The target was a stress responsive A/B barrel domain protein from Eubacteriales.

Target sequence: MYPLFGIINIEITLRGDVKVIKHIILWNFQEGKGSEEDKLKIKNELEGLKDKIPGIIKIEVVTTPIAGSNADIMLNSTFESIEDLNNYQVHEEHIKVAEFVRSITCNRMCMDFFSVDD

Starting nanobody, numbered sequentially rather than by an antibody scheme: QVQLVESGGGLVQPGGSLRLSCAASGFEFKLHFMNWVRQPPGKGLEWVSGISPFLGYTTYADSVEGRFTIIRDNDKKMVYLQMTSLKTEDTAVYYCARELDPYAGNGLDGLEVEGQGTQVTVSS

Structure prediction before any mutation:
């Protein structure tokens, strides 16, 4: 039987190594799209998923790139686990938002990676 | 079990019209982009049209735009292809297909052809 201090040390070490999943997406707007109304709707609907889908730690949409950028929109999101990201991808509320986003955007690039939560 | 059953094909003269149907079962139909693809005689598959699950946004290959209309009915789990001004080059076996990735582009990527299809023949 391991002593109680050994159990505490193991839990502290495991918590210090806990990784989260970053889900980063970049897009451009399709020709003739990307009005201020479009930008506001994308931002509100994507960020609003935090209240509708479990496992989202953070979700931010940037629609105001500075000069020199070649992307028009960024999704910067963080998930508790790979399972939570996978469930998000197929979630009805996400698919509703995704069909609107797909209808006005192009050149989607996705990077999913493990990170230590900062 | 996923099933997509196409029907409504037939023989029609150039300039004619035809309406294809696709009955879907075995998956959450309302969550998927649905598509029509076709296989002309002696050729590979080509994408024809797609429709989004909630807002009903439609897309078409250049060769059929203005002549074909894709329609879906989520309550009946049906997809339709209304074809008008048919040409001999529209002769093909037509299949419906579901799309698993909501961010896939228009085209064949990410589509599964499940059914036997329905033959459309446009001939004098």
């Amino acid at each position: 039987m391991y002593p109680l201090f050994g159990i505490i040390n193991i839990e502290i070490t495991l918590r210090g190594d806990v990784k989260v999943i970053k889900h980063i997406i970049l897009w451009n707007f399709q020709e003739g799209k990307g009005s201020e109304e479009d930008k506001l709707k994308i931002k509100n609907e994507l960020e609003g998923l935090k209240d509708k889908i479990p496992g989202i730690i953070k979700i931010e949409v940037v629609t105001t790139p500075i000069a020199g950028s070649n992307a028009d929109i960024m999704l910067n999101s963080t998930f508790e686990s790979i399972e939570d990201l996978n469930n998000y991808q197929v979630h009805e509320e996400h698919i509703k938002v995704a069909e609107f986003v797909r209808s006005i955007t192009c050149n989607r690039m996705c990077m999913d990676f493990f990170s230590v939560d900062d | 079990q996923v099933q997509l059953v196409e029907s409504g094909g037939g023989l029609v003269q150039p300039g004619g019209s035809l309406r294809l149907s696709c009955a879907a079962s075995g998956f959450e139909f309302k969550l998927h982009f649905m598509n029509w693809v076709r296989q002309p005689p002696g050729k590979g598959l080509e994408w024809v049209s797609g429709i989004s699950p909630f807002l009903g946004y439609t897309t078409y290959a250049d060769s059929v735009e203005g002549r074909f209309t894709i329609i879906r009915d989520n309550d009946k789990k049906m997809v339709y292809l209304q074809m008008t001004s048919l040409k001999t080059e529209d002769t093909a076996v037509y299949y419906c297909a579901r799309e698993l990735d909501p961010y896939a582009g228009n085209g064949l990527d990410g589509l599964e052809v499940e059914g036997q299809g329905t033959q459309v023949t446009v001939s004098s």

All structures and binding outcomes here were computed by a prediction model, not measured.

The first round made the mutation K30→V in the binder, whose lysine had formed a salt bridge with target E92. According to the prediction, this made the binder worse at holding the target. The variant could not be placed reliably, so its contacts were unknown. The charge pair may have mattered in the starting design, or valine may have suited the loop poorly. K30 stayed.

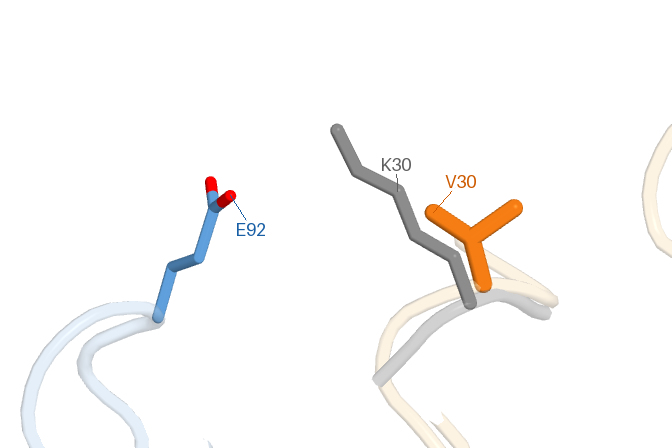
K30→V beside target E92, with the old side chain gray, the new one orange and the target's residue blue. The close-ups each come from a single predicted structure, whose polar contacts are dashed; the text goes by what most predictions agree on, which may be fewer bonds.

Round 2 tried P102→I, where the proline had made a backbone hydrogen bond to target R102. The mutation was predicted to benefit binding and was carried forward. Isoleucine kept that bond, and the changes appeared elsewhere: binder Y57 now packed against target F100, binder N106 hydrogen-bonded to target R102, and binder Y103 traded its packing on target H94 and A98 for a hydrogen bond to Q89. Removing the rigid proline probably let the loop settle differently.

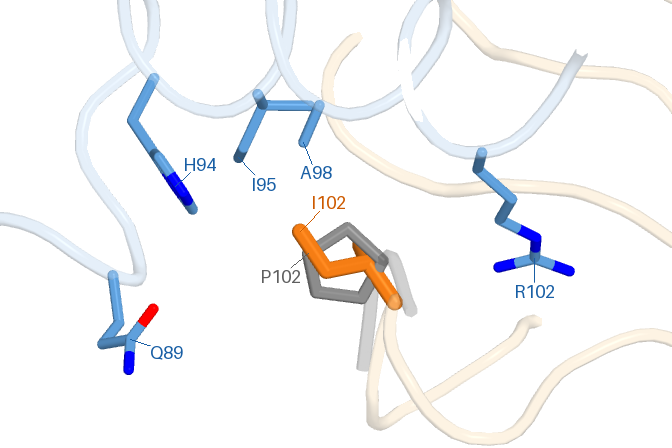
P102→I with target Q89, H94, I95, A98 and R102.

Round 3 made N106→G, removing the binder side chain that hydrogen-bonded to target R102. Applied to the best design so far, it was computed to be neutral for binding and was not kept. Glycine only grazed target R102, while binder Y103 regained its packing against target H94. The asparagine's bond was apparently dispensable.

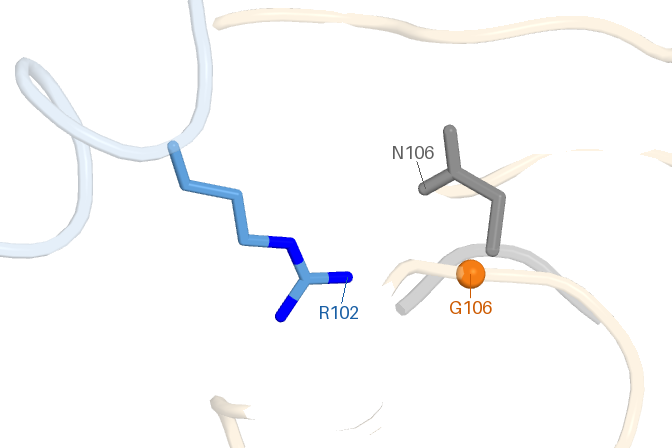
N106→G with target R102.

Round 4 combined Y57→F and G105→E. The tyrosine had rested against target E99, F100 and S103, and the glycine had made a backbone hydrogen bond to target R102. This binder underperformed the best design so far in predicted binding, and both mutations were dropped. F57 kept only target S103, E105 merely brushed target R102 and N107, and binder N106 lost its hydrogen bond. New contacts from binder residues 102 to 104 seemingly failed to compensate, though neither mutation could be blamed alone.

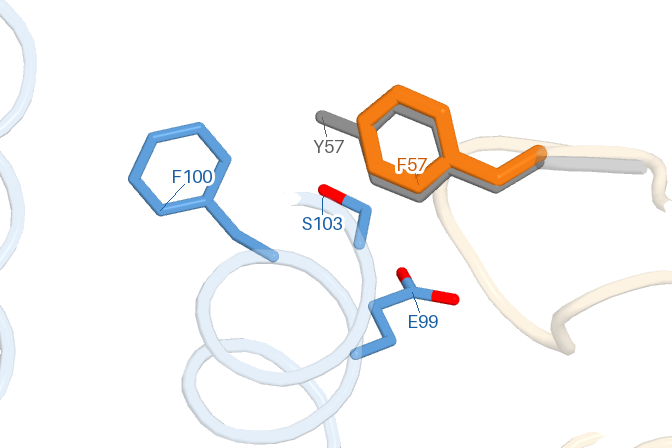
Y57→F with target E99, F100 and S103.

Round 5 tried P53→V, at a binder proline in only light contact with target I95 and E99. The variant was predicted to perform far worse against the target than the best design so far, and no trustworthy pose emerged. Such faint contacts did not explain the loss. The proline more likely shaped the loop carrying binder S52, F54 and L55.

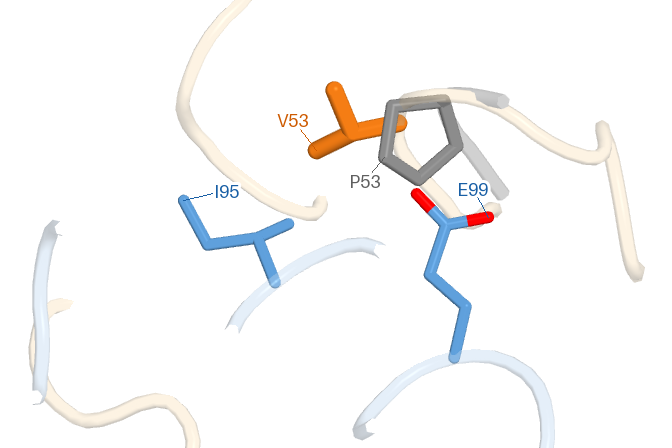
P53→V with target I95 and E99.

Round 6 changed the binder's own E99, which formed a salt bridge with target R102. According to the prediction, E99→P made the binder much worse at holding the target, and left its position uncertain. Proline removes the negative charge and also constrains the backbone, and either could have been responsible.

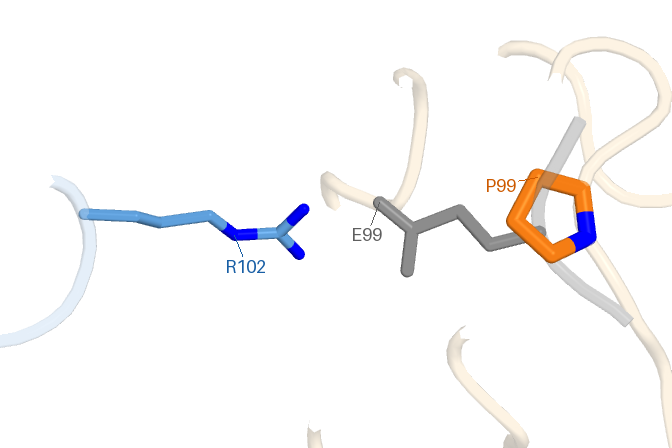
E99→P laid onto the earlier design's pose, with target R102.

Round 7 returned to the binder proline that skimmed target I95 and E99, with P53→I. This was predicted to be highly detrimental to binding, and the complex could not be modelled with confidence. Two branched hydrophobic residues had now fared alike, suggesting that hydrophobic bulk was no substitute for proline's geometry.

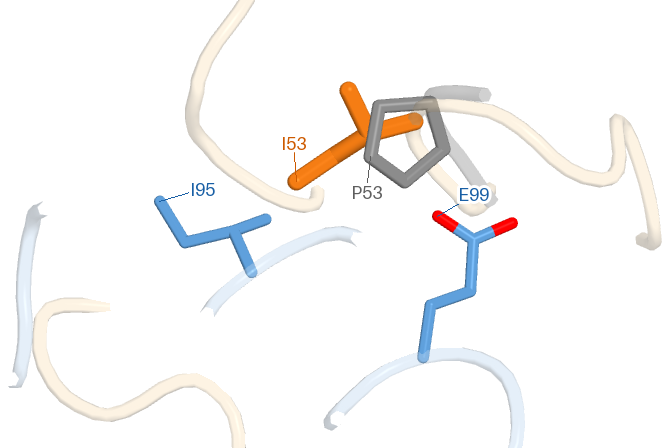
P53→I with target I95 and E99.

Round 8 made F54→R. The phenylalanine had lain against target E92, I95, K96 and E99, with a backbone hydrogen bond to that E99. Applied to the best design so far, the mutation strongly disfavored modelled binding and gave no dependable pose. Despite the nearby glutamates, this patch probably offered a greasy surface, made of the isoleucine and the carbon stems of its charged neighbors, that suited an aromatic ring.

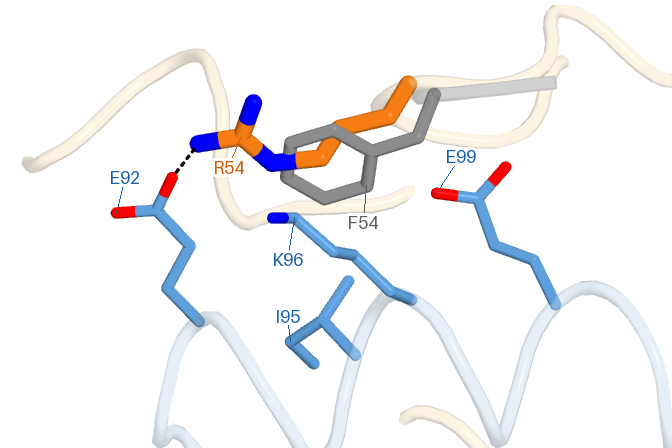
F54→R with target E92, I95, K96 and E99.

Round 9 paired K30→H with F33→I. By then binder K30 scarcely reached target E92, while F33 packed against target E99 and R102. The double mutant fell far short of the best design so far in predicted binding. With no reliable structure and two simultaneous changes, the cause remained unresolved.

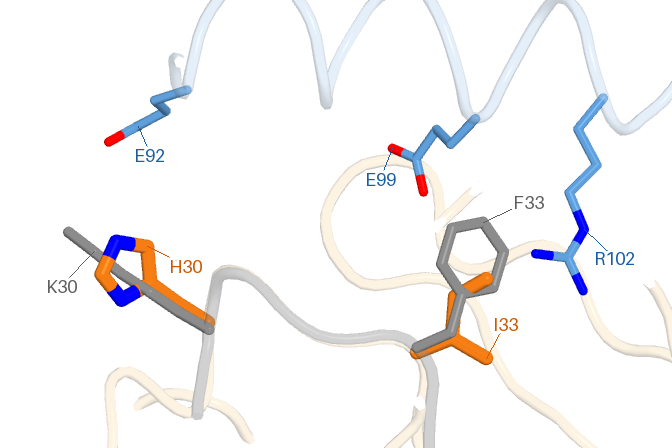
F33→I and K30→H with target E92, E99 and R102.

Round 10 made F33→Q and Y57→E, replacing one binder ring that touched target E99 and R102 and another that touched target E99, F100 and S103. The variant was computed to perform far worse than the best design so far, and its placement was unclear. Lost packing or a new negative charge near target E99 could have contributed, but the two mutations were not separated.

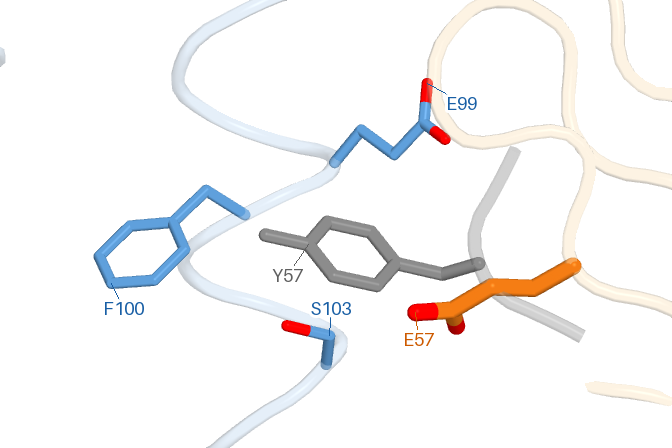
Y57→E with target E99, F100 and S103.

Round 11 tried F54→E, at the binder ring covering target E92, I95, K96 and E99. The prediction had this binder holding the target far less well, again without a credible pose. Since both charges had fared badly here, loss of the nonpolar ring was a better common explanation than repulsion alone.

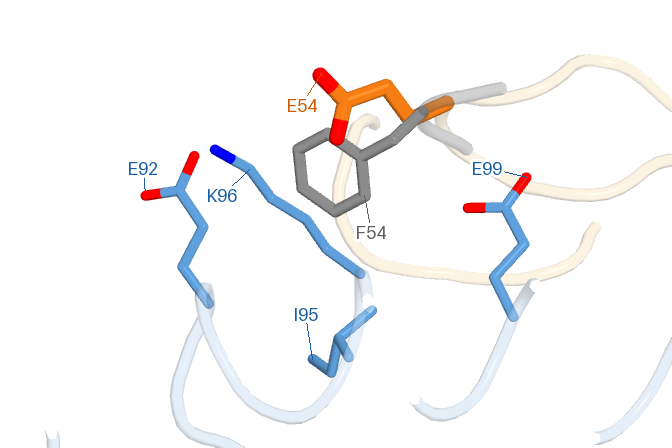
F54→E with target E92, I95, K96 and E99.

Round 12 combined E99→S and N106→Y in the binder. Both old residues had engaged target R102, the glutamate by a salt bridge and the asparagine by a hydrogen bond. The pair was predicted to be very detrimental to binding, and no contacts could be read with confidence. Losing the salt bridge would fit both this result and E99→P, although the bulky tyrosine might also have interfered. The best design so far still carried only P102→I.

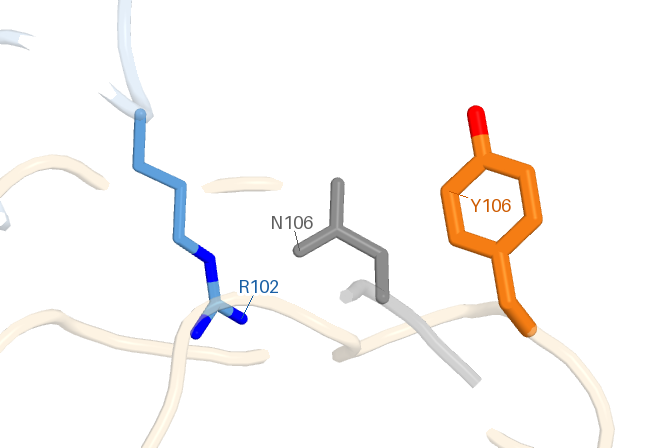
N106→Y laid onto the earlier design's pose, with target R102.

Round 13 made Y103→N. The tyrosine had hydrogen-bonded to target Q89 and H94 and leaned on target R108. Applied to the best design so far, the mutation favored predicted binding and was kept. Asparagine gave up the H94 bond, retained the Q89 bond and the R108 packing, and added a hydrogen bond to R108. Binder I102 also came to rest on target I95. The smaller polar side chain may have let the loop fit more closely while still reaching its partners.

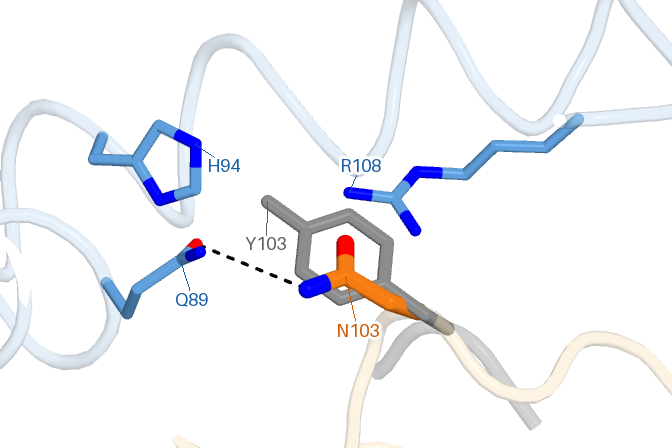
Y103→N with target Q89, H94 and R108.

Round 14 tried N103→G, at the new binder asparagine bonded to target Q89 and R108. This binder underperformed the best design so far in modelled binding, so asparagine stayed. Glycine made only glancing contact with target R102 and R108. Small size alone was apparently not enough, and the amide's hydrogen bonds probably mattered.

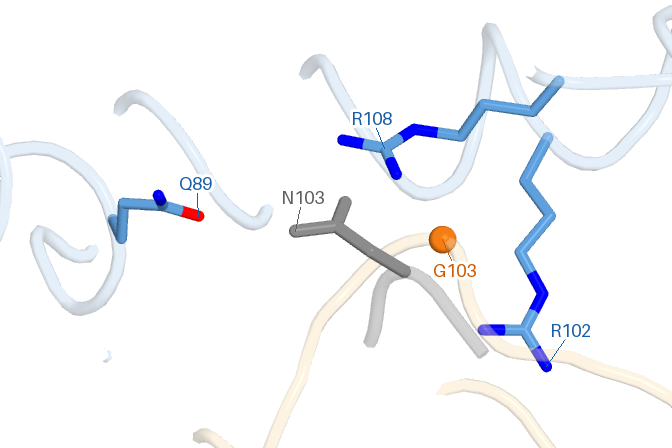
N103→G with target Q89, R102 and R108.

Round 15 made K30→R, at a binder lysine that no longer had any consistent target contact. The variant was predicted to perform on par with the best design so far and was not adopted. Arginine did form a salt bridge with target E92, but such a pair may barely repay the cost of shedding water and fixing a long side chain in place.

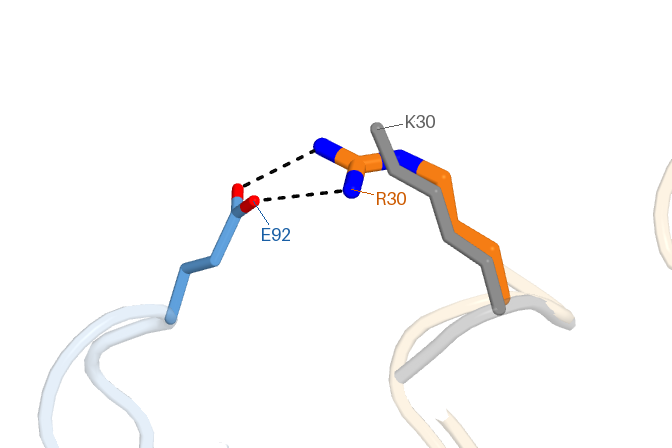
K30→R with target E92.

Round 16 paired L31→D with G105→N. The leucine had packed against target E92, and the glycine had made a backbone hydrogen bond to target R102. According to the prediction, the pair made the binder far worse at holding the target. The pose shifted, and D31 had no lasting contact, while N105 packed against target N107 and R108 and hydrogen-bonded to their backbone. Binder L55 and A104 gained contacts too, but F54 came off target E92 and K96, and N103 lost its bond to target R108. Either aspartate repelled by target E92 or asparagine reshaping its loop could have moved the binder.

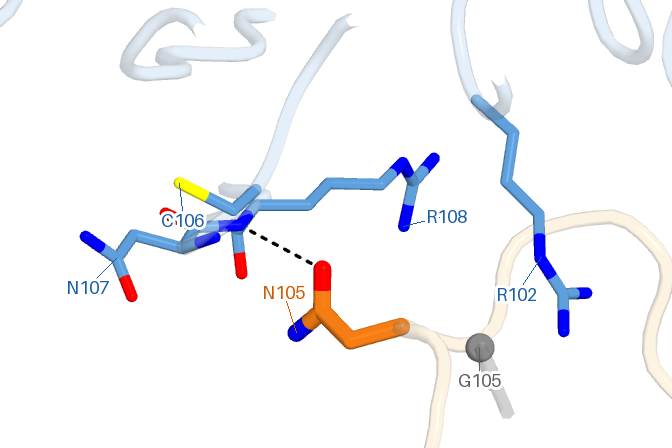
G105→N with target R102, C106, N107 and R108.

Round 17 combined L55→H and G110→N. Binder L55 had packed against target E99 and made a backbone hydrogen bond to it, while G110 had no regular contact. The pair was predicted to benefit binding, and both were carried forward. Histidine kept the leucine's contacts and added a side-chain hydrogen bond to target E99, although binder N106 lost its bond to target R102. N110 still had no regular contact, which made the histidine's new bond a plausible explanation, but no variant isolated it.

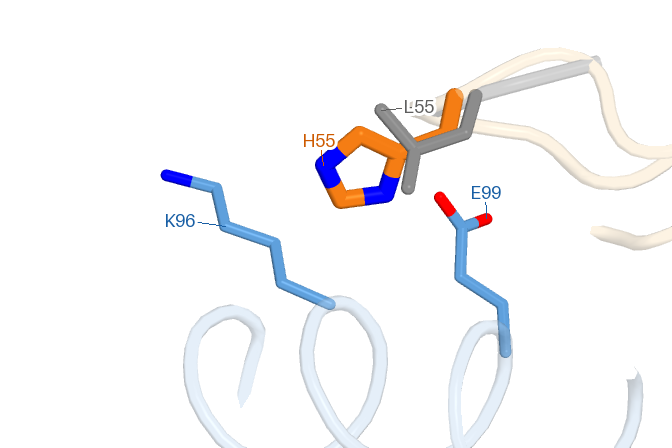
L55→H with target K96 and E99.

Round 18 tried F33→V, at the binder ring lying against target E99 and R102. Applied to the best design so far, it was neutral for computed binding, and phenylalanine stayed. Valine hardly reached target R102, binder I102 gained packing against target E99, and binder N103 lost its hydrogen bond to target R108. The new packing may have offset the losses. This also cautioned against blaming position 33 alone for rounds 9 and 10, though those used an earlier design.

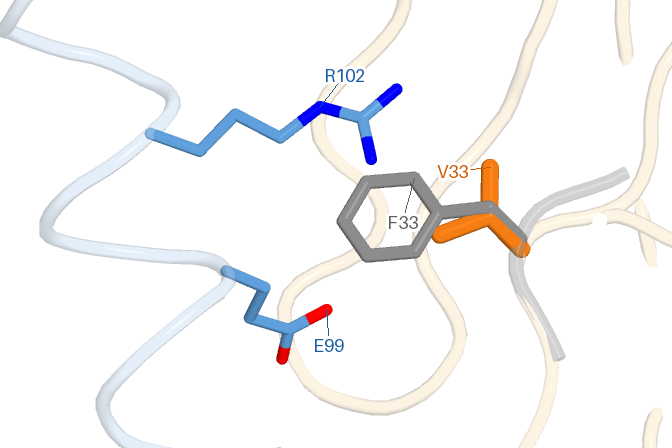
F33→V with target E99 and R102.

The best design overall came from round 17 and carried P102→I, Y103→N, L55→H and G110→N. It was predicted to bind far better than the start, with moderate confidence in the modelled interface.

Final sequence: QVQLVESGGGLVQPGGSLRLSCAASGFEFKLHFMNWVRQPPGKGLEWVSGISPFHGYTTYADSVEGRFTIIRDNDKKMVYLQMTSLKTEDTAVYYCARELDINAGNGLDNLEVEGQGTQVTVSS

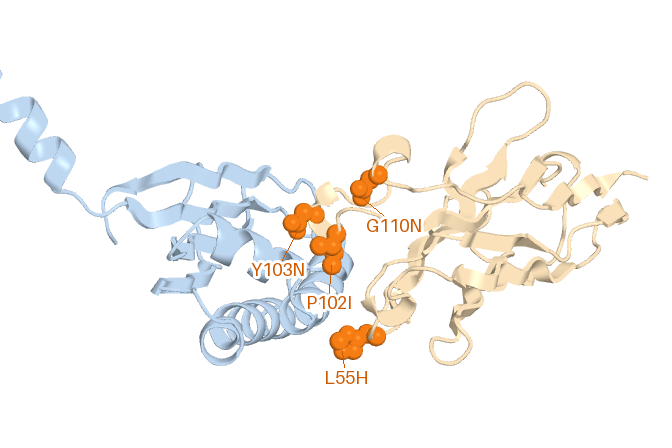
The whole final complex, with the target pale blue, the binder pale orange and the side chains that differ from the start as orange spheres.

The predictions favored a binder that covered the target's helical face from Q89 to S103 and reached R108 in the following loop. They favored an aromatic ring at binder 54, over target E92, I95, K96 and E99, with proline at 53 beside it. Target E99 was surrounded by hydrogen bonds from binder S52 and H55 and by packing from F33 and Y57, while binder L31 rested on target E92. Target R102 was held by a glutamate at binder 99 and a backbone bond from position 102, where isoleucine was preferred to proline. At binder 103, a compact amide bonding to target Q89 and R108 did better than tyrosine or glycine.

The predictions argued against a charge at binder 54, branched residues at 53 and proline at 99, and against valine at 30 in the starting design. Acidic residues at 31 or 57, phenylalanine at 57, serine at 99 and larger side chains at 105 were also suspect, but were tested only in pairs. Arginine at 30, valine at 33 and glycine at 106 were tolerated without gain, so adding or removing a contact did not by itself decide predicted binding.